Shaping a minibinder against a fungal sirtuin-type protein

The target is a deacetylase sirtuin-type domain-containing protein from Agaricomycotina: MRVSVPTIPQINSLAALLPRISHAEAVDRIATFVAPGNVALLTGAGVSVDSGVKAYRGKDGRYMNPNYKPIFYHELVDESPRGHAFRQRYWLRSYVGYPPVRNTKPNTTHFAVAALQHTSIVTNLITQNVDGLHHKAIRHVWDEALMRERILELHGTLFHVHCKHRHAFDRDTFQEWLSQANPEWKAYMDDLERRGQKPKTNPDGDVALEGVSYDDYVVPDCPRCLEEGVRNNTIKPDVVFFGESIGAEVKDRSFEIIEQSDRLFLMGTTLATYSAFRLLKHALELKKPVMYLNVGPTRADGIPGVEKIEIPSGQVMRDVVEAVAGTRATYDPVLRDMLLSGVVDPPTDEGYGDDVIEEAATDRSA

The starting design is an 80-residue minibinder: MDLDLLEEHDIIEDIIEFAEELVEELEEEGESSPVSEEDRQVMQEIIKIYEFGLANEDLDEDEREEMESVIERMKKLLAR

Modelled complex:
Amino acid sequence: MRVSVPTIPQINSLAALLPRISHAEAVDRIATFVAPGNVALLTGAGVSVDSGVKAYRGKDGRYMNPNYKPIFYHELVDESPRGHAFRQRYWLRSYVGYPPVRNTKPNTTHFAVAALQHTSIVTNLITQNVDGLHHKAIRHVWDEALMRERILELHGTLFHVHCKHRHAFDRDTFQEWLSQANPEWKAYMDDLERRGQKPKTNPDGDVALEGVSYDDYVVPDCPRCLEEGVRNNTIKPDVVFFGESIGAEVKDRSFEIIEQSDRLFLMGTTLATYSAFRLLKHALELKKPVMYLNVGPTRADGIPGVEKIEIPSGQVMRDVVEAVAGTRATYDPVLRDMLLSGVVDPPTDEGYGDDVIEEAATDRSA
Amino acid sequence: MDLDLLEEHDIIEDIIEFAEELVEELEEEGESSPVSEEDRQVMQEIIKIYEFGLANEDLDEDEREEMESVIERMKKLLAR
Repeated sequence: MRVSVPTIPQINSLAALLPRISHAEAVDRIATFVAPGNVALLTGAGVSVDSGVKAYRGKDGRYMNPNYKPIFYHELVDESPRGHAFRQRYWLRSYVGYPPVRNTKPNTTHFAVAALQHTSIVTNLITQNVDGLHHKAIRHVWDEALMRERILELHGTLFHVHCKHRHAFDRDTFQEWLSQANPEWKAYMDDLERRGQKPKTNPDGDVALEGVSYDDYVVPDCPRCLEEGVRNNTIKPDVVFFGESIGAEVKDRSFEIIEQSDRLFLMGTTLATYSAFRLLKHALELKKPVMYLNVGPTRADGIPGVEKIEIPSGQVMRDVVEAVAGTRATYDPVLRDMLLSGVVDPPTDEGYGDDVIEEAATDRSA
Repeated sequence: MDLDLLEEHDIIEDIIEFAEELVEELEEEGESSPVSEEDRQVMQEIIKIYEFGLANEDLDEDEREEMESVIERMKKLLAR
């Protein structure tokens, strides 16, 4: 059972209360809003949809979908044999699922954000996403130190792991250790990749492999703990899990970013998570201008002082960058390359814009 | 793509906001209203999460006091 904040409006459609604007007007309003610079940008899962990254967050009454099985922090880090069995299952699923995640590519929205960062219009980016796609969009321009300074991963990242004693490793290194510790699973994954196939999963999301039990999966010991004379295989990704705190340093930095910025631009988030919603509240308490680009109901709907534009980011943000950058888009080869970059996949074939156009007349959600 | 690694998670800060609303709602319903089995299971899980967080996380004093208060109130509701 998953516990969640009851955050999304239950009315027939809060989007029906917002002005509808043309594509050209949306581009002009967003460009005008961000052009003064010193913008804090807050992003959520919506900016990664065109990269094939989907966040499912169903709501069924007071609680989330009861068929969804969240990963509880206290179970993942439990040092008993039960916790070890939990981590065996977790790391087996992660081992199998990691290569597609690692190979996910930034879309046009990620590159538009990178362009706003490159041109110094967006000074700080806060992301709820753990997918690393903002980093992938700008790492050819920024070094690690600059990315660390200017991109705050509010909920952590899939690309680092740590043990209970705070020894940290990159996820690619840990993937290799999982392979070395589990040669039969490595052979299975190599064979699937050679054949261009994906692992089969049971209906509950477990890996479906004939005659294989996750009870035999080996979670390797932390090598740094071994050097210190301690055996420790309580290892987790640097992602904030269900019931885990984001920590004081990340929290404080997120508030500091809002305080230092002249305005807040939100993109592709419902603000369902309080860690993000409180930043909007903080900006409004400080009287900062706020603009919100998102399709569908959000926790911010109806709040005075928040202008909402309801167009998919993949349809508008490249045009916004061109409008703000003017002639720089022609003579800056880095910016020009960013404006030509990004995957479009999916959901270009799903009639996504049609639903937005007719939203006031029909409510398709059950 | 396997989306299990990329799902949004309710972090402890989300749970704190939810738990306060839940406790207030159940307290307002009064002693004459039985606590549903679903609400009991949720409160039991929240107590586990809070007790683990209080023991293992570097929480500030206000968060600690709020979480401890909620644990006490939920235990009272569960005793009905």

The site is built largely from target loops, notably the stretch from V240 to I246, flanked by helical residues such as Y73, H74 and Y274. The binder lays its N-terminal loop across this surface, with L5 and L6 on mostly hydrophobic patches, while its first two helices meet the target around F242. All structures and binding outcomes here come from computer prediction, and none has been measured.

The first round pairs E8→Q with E25→G and is predicted to be deleterious. Binder E8 forms a salt bridge with target R57, whereas E25, in the first helix, has no regular partner. The variant cannot be placed with confidence. Glutamine removes the charge and glycine may loosen the helix, but the two effects cannot be separated. Neither swap is kept.

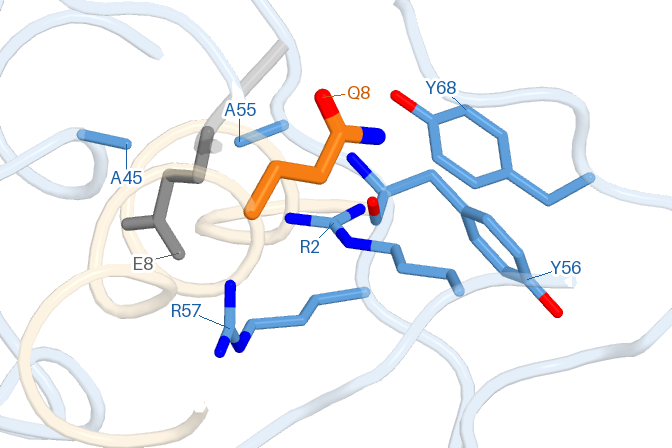
E8→Q laid onto the earlier pose near target Y56, R57 and Y68, with the old side chain gray, the new one orange and target residues blue. The close-ups each come from a single predicted structure, whose polar contacts are dashed; the discussion ignores those that don't recur across predictions.

With E25→L and I49→L, the modelled interface deteriorates. Binder I49, in the second helix, rests against target F242. Leucine is just as hydrophobic but branches differently, so it may fit that ring less well, although an uncertain pose and the accompanying swap leave the cause open. The starting sequence remains the working design.

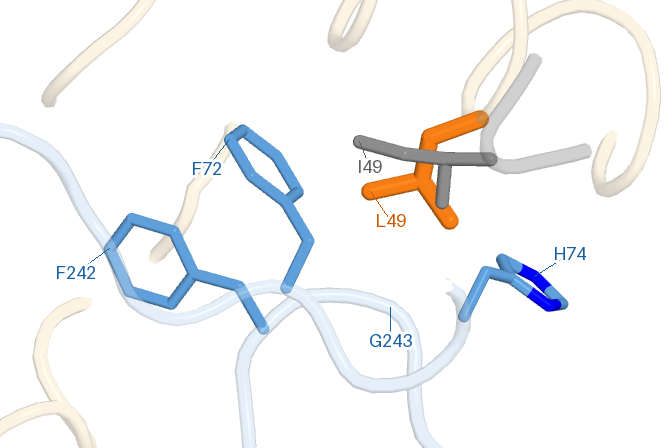
I49→L beside target F72, H74, F242 and G243.

On its own, H9→M is predicted to impair binding and is dropped. The binder's loop histidine lies against target F241 and F242, and no reliable pose emerges without it. A flexible methionine may be a poor substitute for a compact, polar ring here.

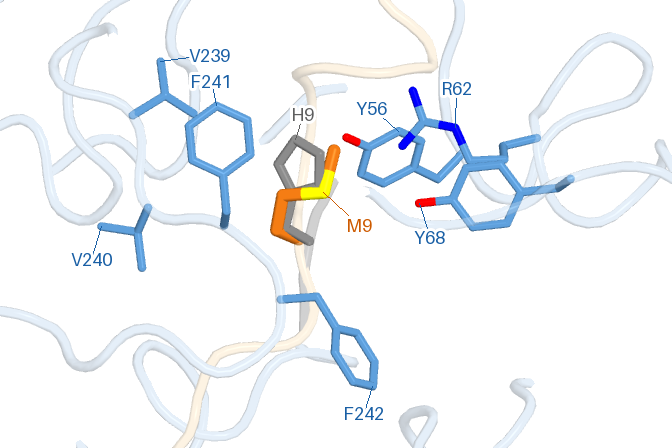
H9→M near target V239, V240, F241 and F242.

Next come E38→W and E57→I, which together are expected to reduce affinity. Binder E38 has no lasting contact, but E57, in the loop after the second helix, both touches and hydrogen-bonds to target Y73. An isoleucine side chain cannot make that bond, which may matter, though the variant's placement is too doubtful to tell. Both are discarded.

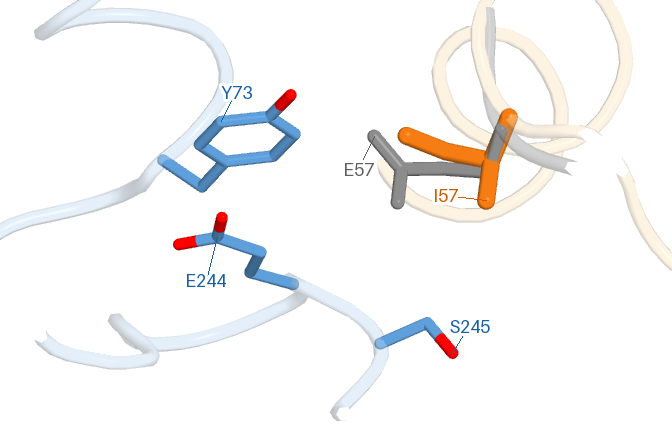
E57→I laid onto the earlier pose beside target Y73, E244 and S245.

The combination of I11→S, F18→Y and F52→H is predicted to be beneficial. Each new binder residue is more polar and keeps part of its predecessor's footprint. S11 holds on to target I246 but leaves V240, Y18 keeps V3 but leaves S4, and H52 stays with Y73 and H74 while giving up V77. Binder D14 also gains a hydrogen bond to the backbone of target S275. The lost packing does not explain the gain, and no one swap can claim it. All three enter the working design.

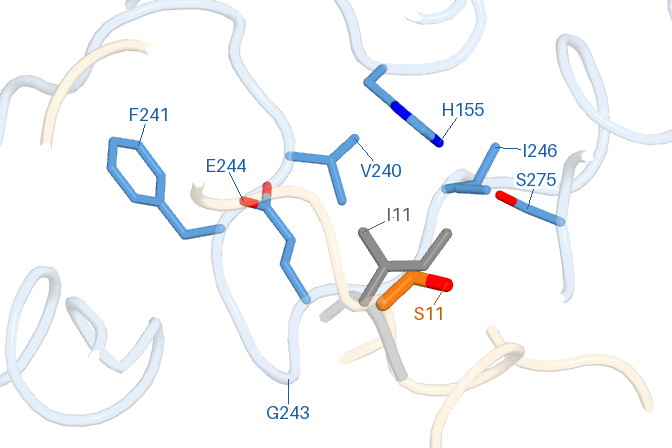
I11→S among target H155, V240, I246 and S275.

A round with I12→E alone is predicted to weaken binding. At the start of the binder's first helix, I12 lies along target G243 and E244 and makes a backbone-to-backbone hydrogen bond with E244. The variant has no dependable pose. The likely trouble is that a hydrophobic contact gives way to a negative charge beside a target glutamate. I12 stays.

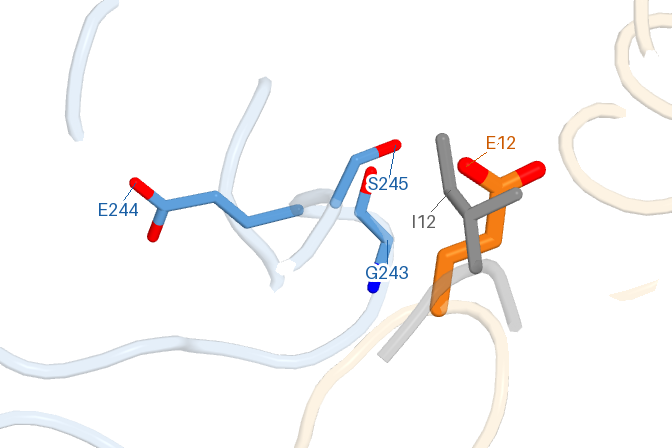
I12→E alongside target G243, E244 and S245.

When I15→Y, Y18→M and D58→E go in together, the modelled interface deteriorates sharply. Binder I15 sits on target F242, Y18 on V3, and D58 only grazes S245. A bulky tyrosine could crowd F242, and methionine removes the ring beside V3, but without a trustworthy pose these remain guesses. None is carried forward.

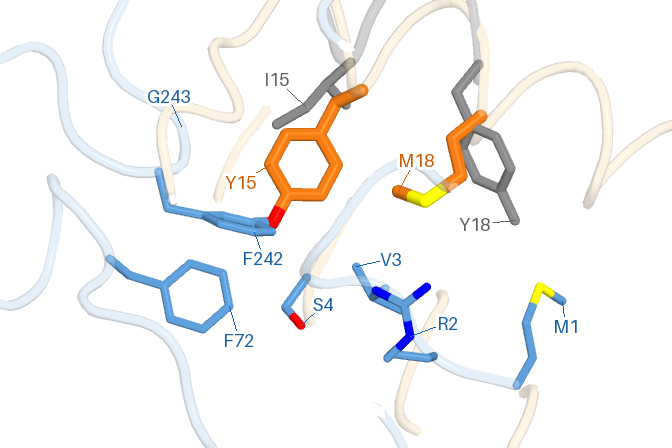
Y18→M and I15→Y near target V3, S4, F72 and F242.

The single swap E57→Q is expected to enhance affinity. The binder glutamine loses the hydrogen bond to target Y73 but still leans on its ring and still bonds to the S245 backbone. It now also touches E244 and hydrogen-bonds to the G243 backbone. A neutral amide probably sits more comfortably beside E244 than an acid does, while offering side-chain hydrogen bonds that the earlier isoleucine could not. Elsewhere, binder V42 picks up target M1, and I49 slips off G243. Q57 joins the working design.

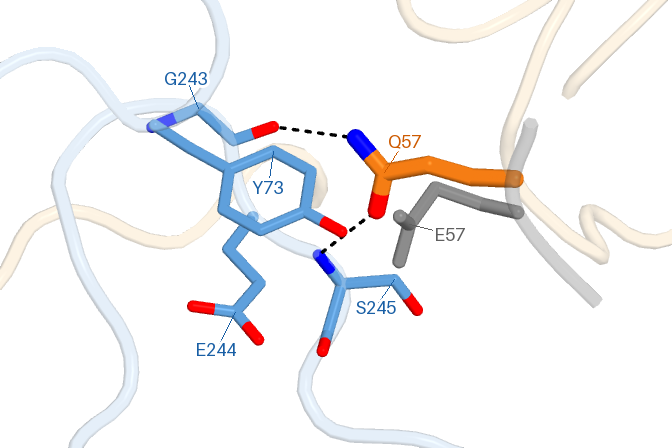
E57→Q beside target Y73, G243, E244 and S245.

Three valine swaps, E7→V, I12→V and I46→V, are predicted to be strongly deleterious. In the working design, binder E7 touches target Y56 and hydrogen-bonds to Y68, I12 covers G243 to S245, and I46 meets V3. Valine shortens each side chain and cannot replace the bond to Y68. The losses may add up, but the model settles on no clear pose, and the set is rejected.

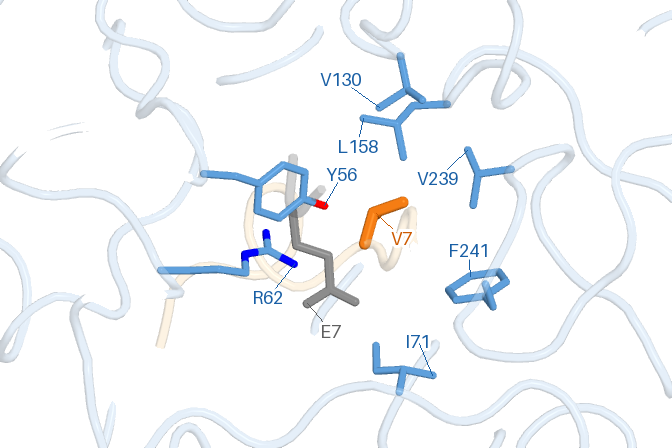
E7→V with target Y56, R62, I71 and F241.

Taken together, D2→N, L6→F and I12→R are expected to reduce affinity greatly. Binder D2 has no stable partner, while L6 nestles among target V53, V101, D131 and L158, where phenylalanine may be too large. Arginine at binder position 12 might seem a match for target E244, yet it too replaces the isoleucine's branched hydrophobic surface. The pose is unresolved, so blame cannot be assigned, and the working design stands.

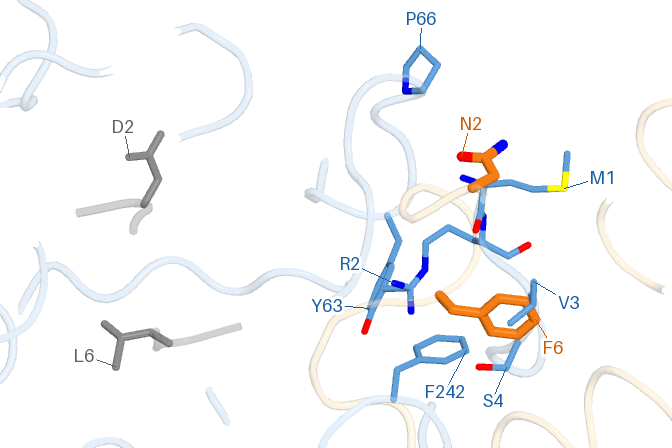
L6→F and D2→N laid onto the earlier pose, with target M1, V3, Y63 and F242.

The set E8→D, H9→F and D14→A is predicted to impair binding. The pose shifts, and binder D8 trades the salt bridge with target R57 for a hydrogen bond to Y63. F9 reaches target V130, H155 and F241, but loses the hydrogen bond that H9 by now makes to the V240 backbone. A14 gives up the bonds to the Y274 and S275 backbones, and binder E7, E17 and Y18 also shed packing. The extra aromatic contact apparently does not make up for these losses, so the swaps are left behind.

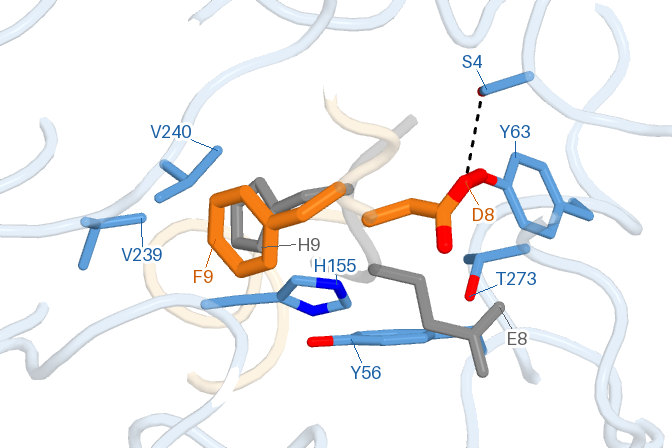
H9→F and E8→D among target Y56, Y63, H155, V239 and V240.

With E8→M and K48→E, the modelled interface improves greatly. Binder M8 abandons target Y56 and R57, salt bridge included, and only brushes Q128, H155 and T273. In the second helix, E48 lies against target H74, where the lysine had no steady contact. Binder L6 gains target V130, and H9 gains I71 and F242. The benefit may come from the loop seating better, from the new H74 contact, or from both. The salt bridge at position 8 is evidently dispensable in this setting, and both swaps are kept.

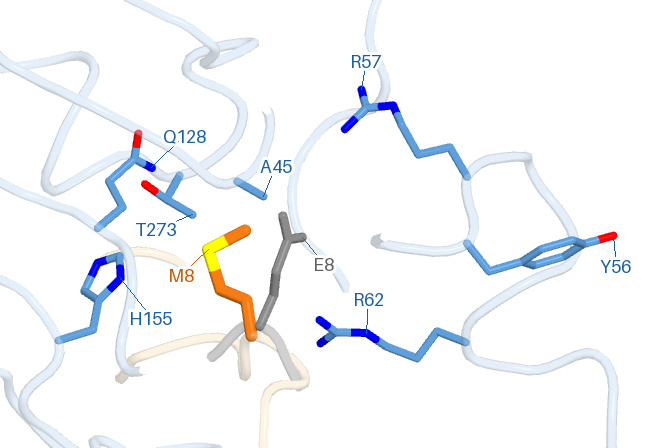
E8→M with target Y56, R57, Q128, H155 and T273.

Reversing a charge with D10→K is predicted to be deleterious. The binder lysine keeps the contact with target F242 and the backbone bond to G243, but loses the packing and hydrogen bond to V5. It also brings a positive charge close to target R57, so repulsion probably contributes. D10 is retained.

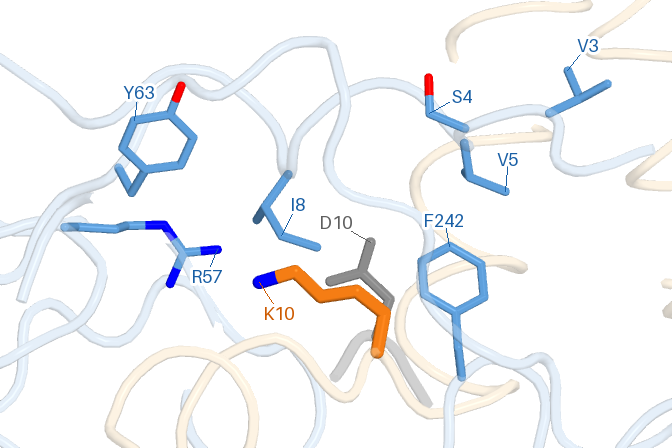
D10→K near target V5, R57 and F242.

The best design overall carries E8→M, I11→S, F18→Y, K48→E, F52→H and E57→Q. It has a confidently modelled interface and is predicted to bind far better than the start: MDLDLLEMHDSIEDIIEYAEELVEELEEEGESSPVSEEDRQVMQEIIEIYEHGLANQDLDEDEREEMESVIERMKKLLAR

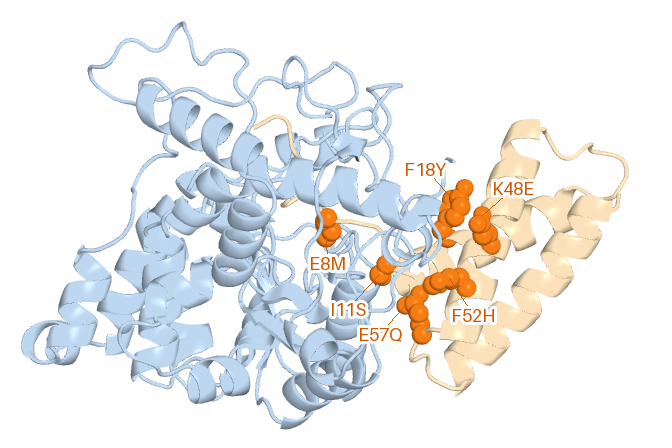
The final complex, with the target pale blue, the binder pale orange and side chains that differ from the start as orange spheres.

The predictions favor a binder that follows the target's F241 to I246 loop closely. Binder H9, D10, I15 and I49 surround target F242, D10 and I12 pair with the loop's backbone, and E13 bonds to S245. The preferred side chains are histidine at 9, aspartate at 10, isoleucine at 12 and a neutral amide at 57, each supported by a single swap.

The other preferences rest on grouped swaps or contacts alone. They include leucines at binder positions 5 and 6 for the patch around target V101 and L158, hydrogen-bonding acids at 7 and 14, and acids at 17, 60 and 63 facing target R299 and K251. Methionine at 8, serine at 11, tyrosine at 18, glutamate at 48 and histidine at 52 all suit the modelled site. The predictions argue against acidic binder side chains at 12 or 57 beside target E244, a positive charge at 10 near target R57, and assuming that more hydrophobic contact makes a better interface.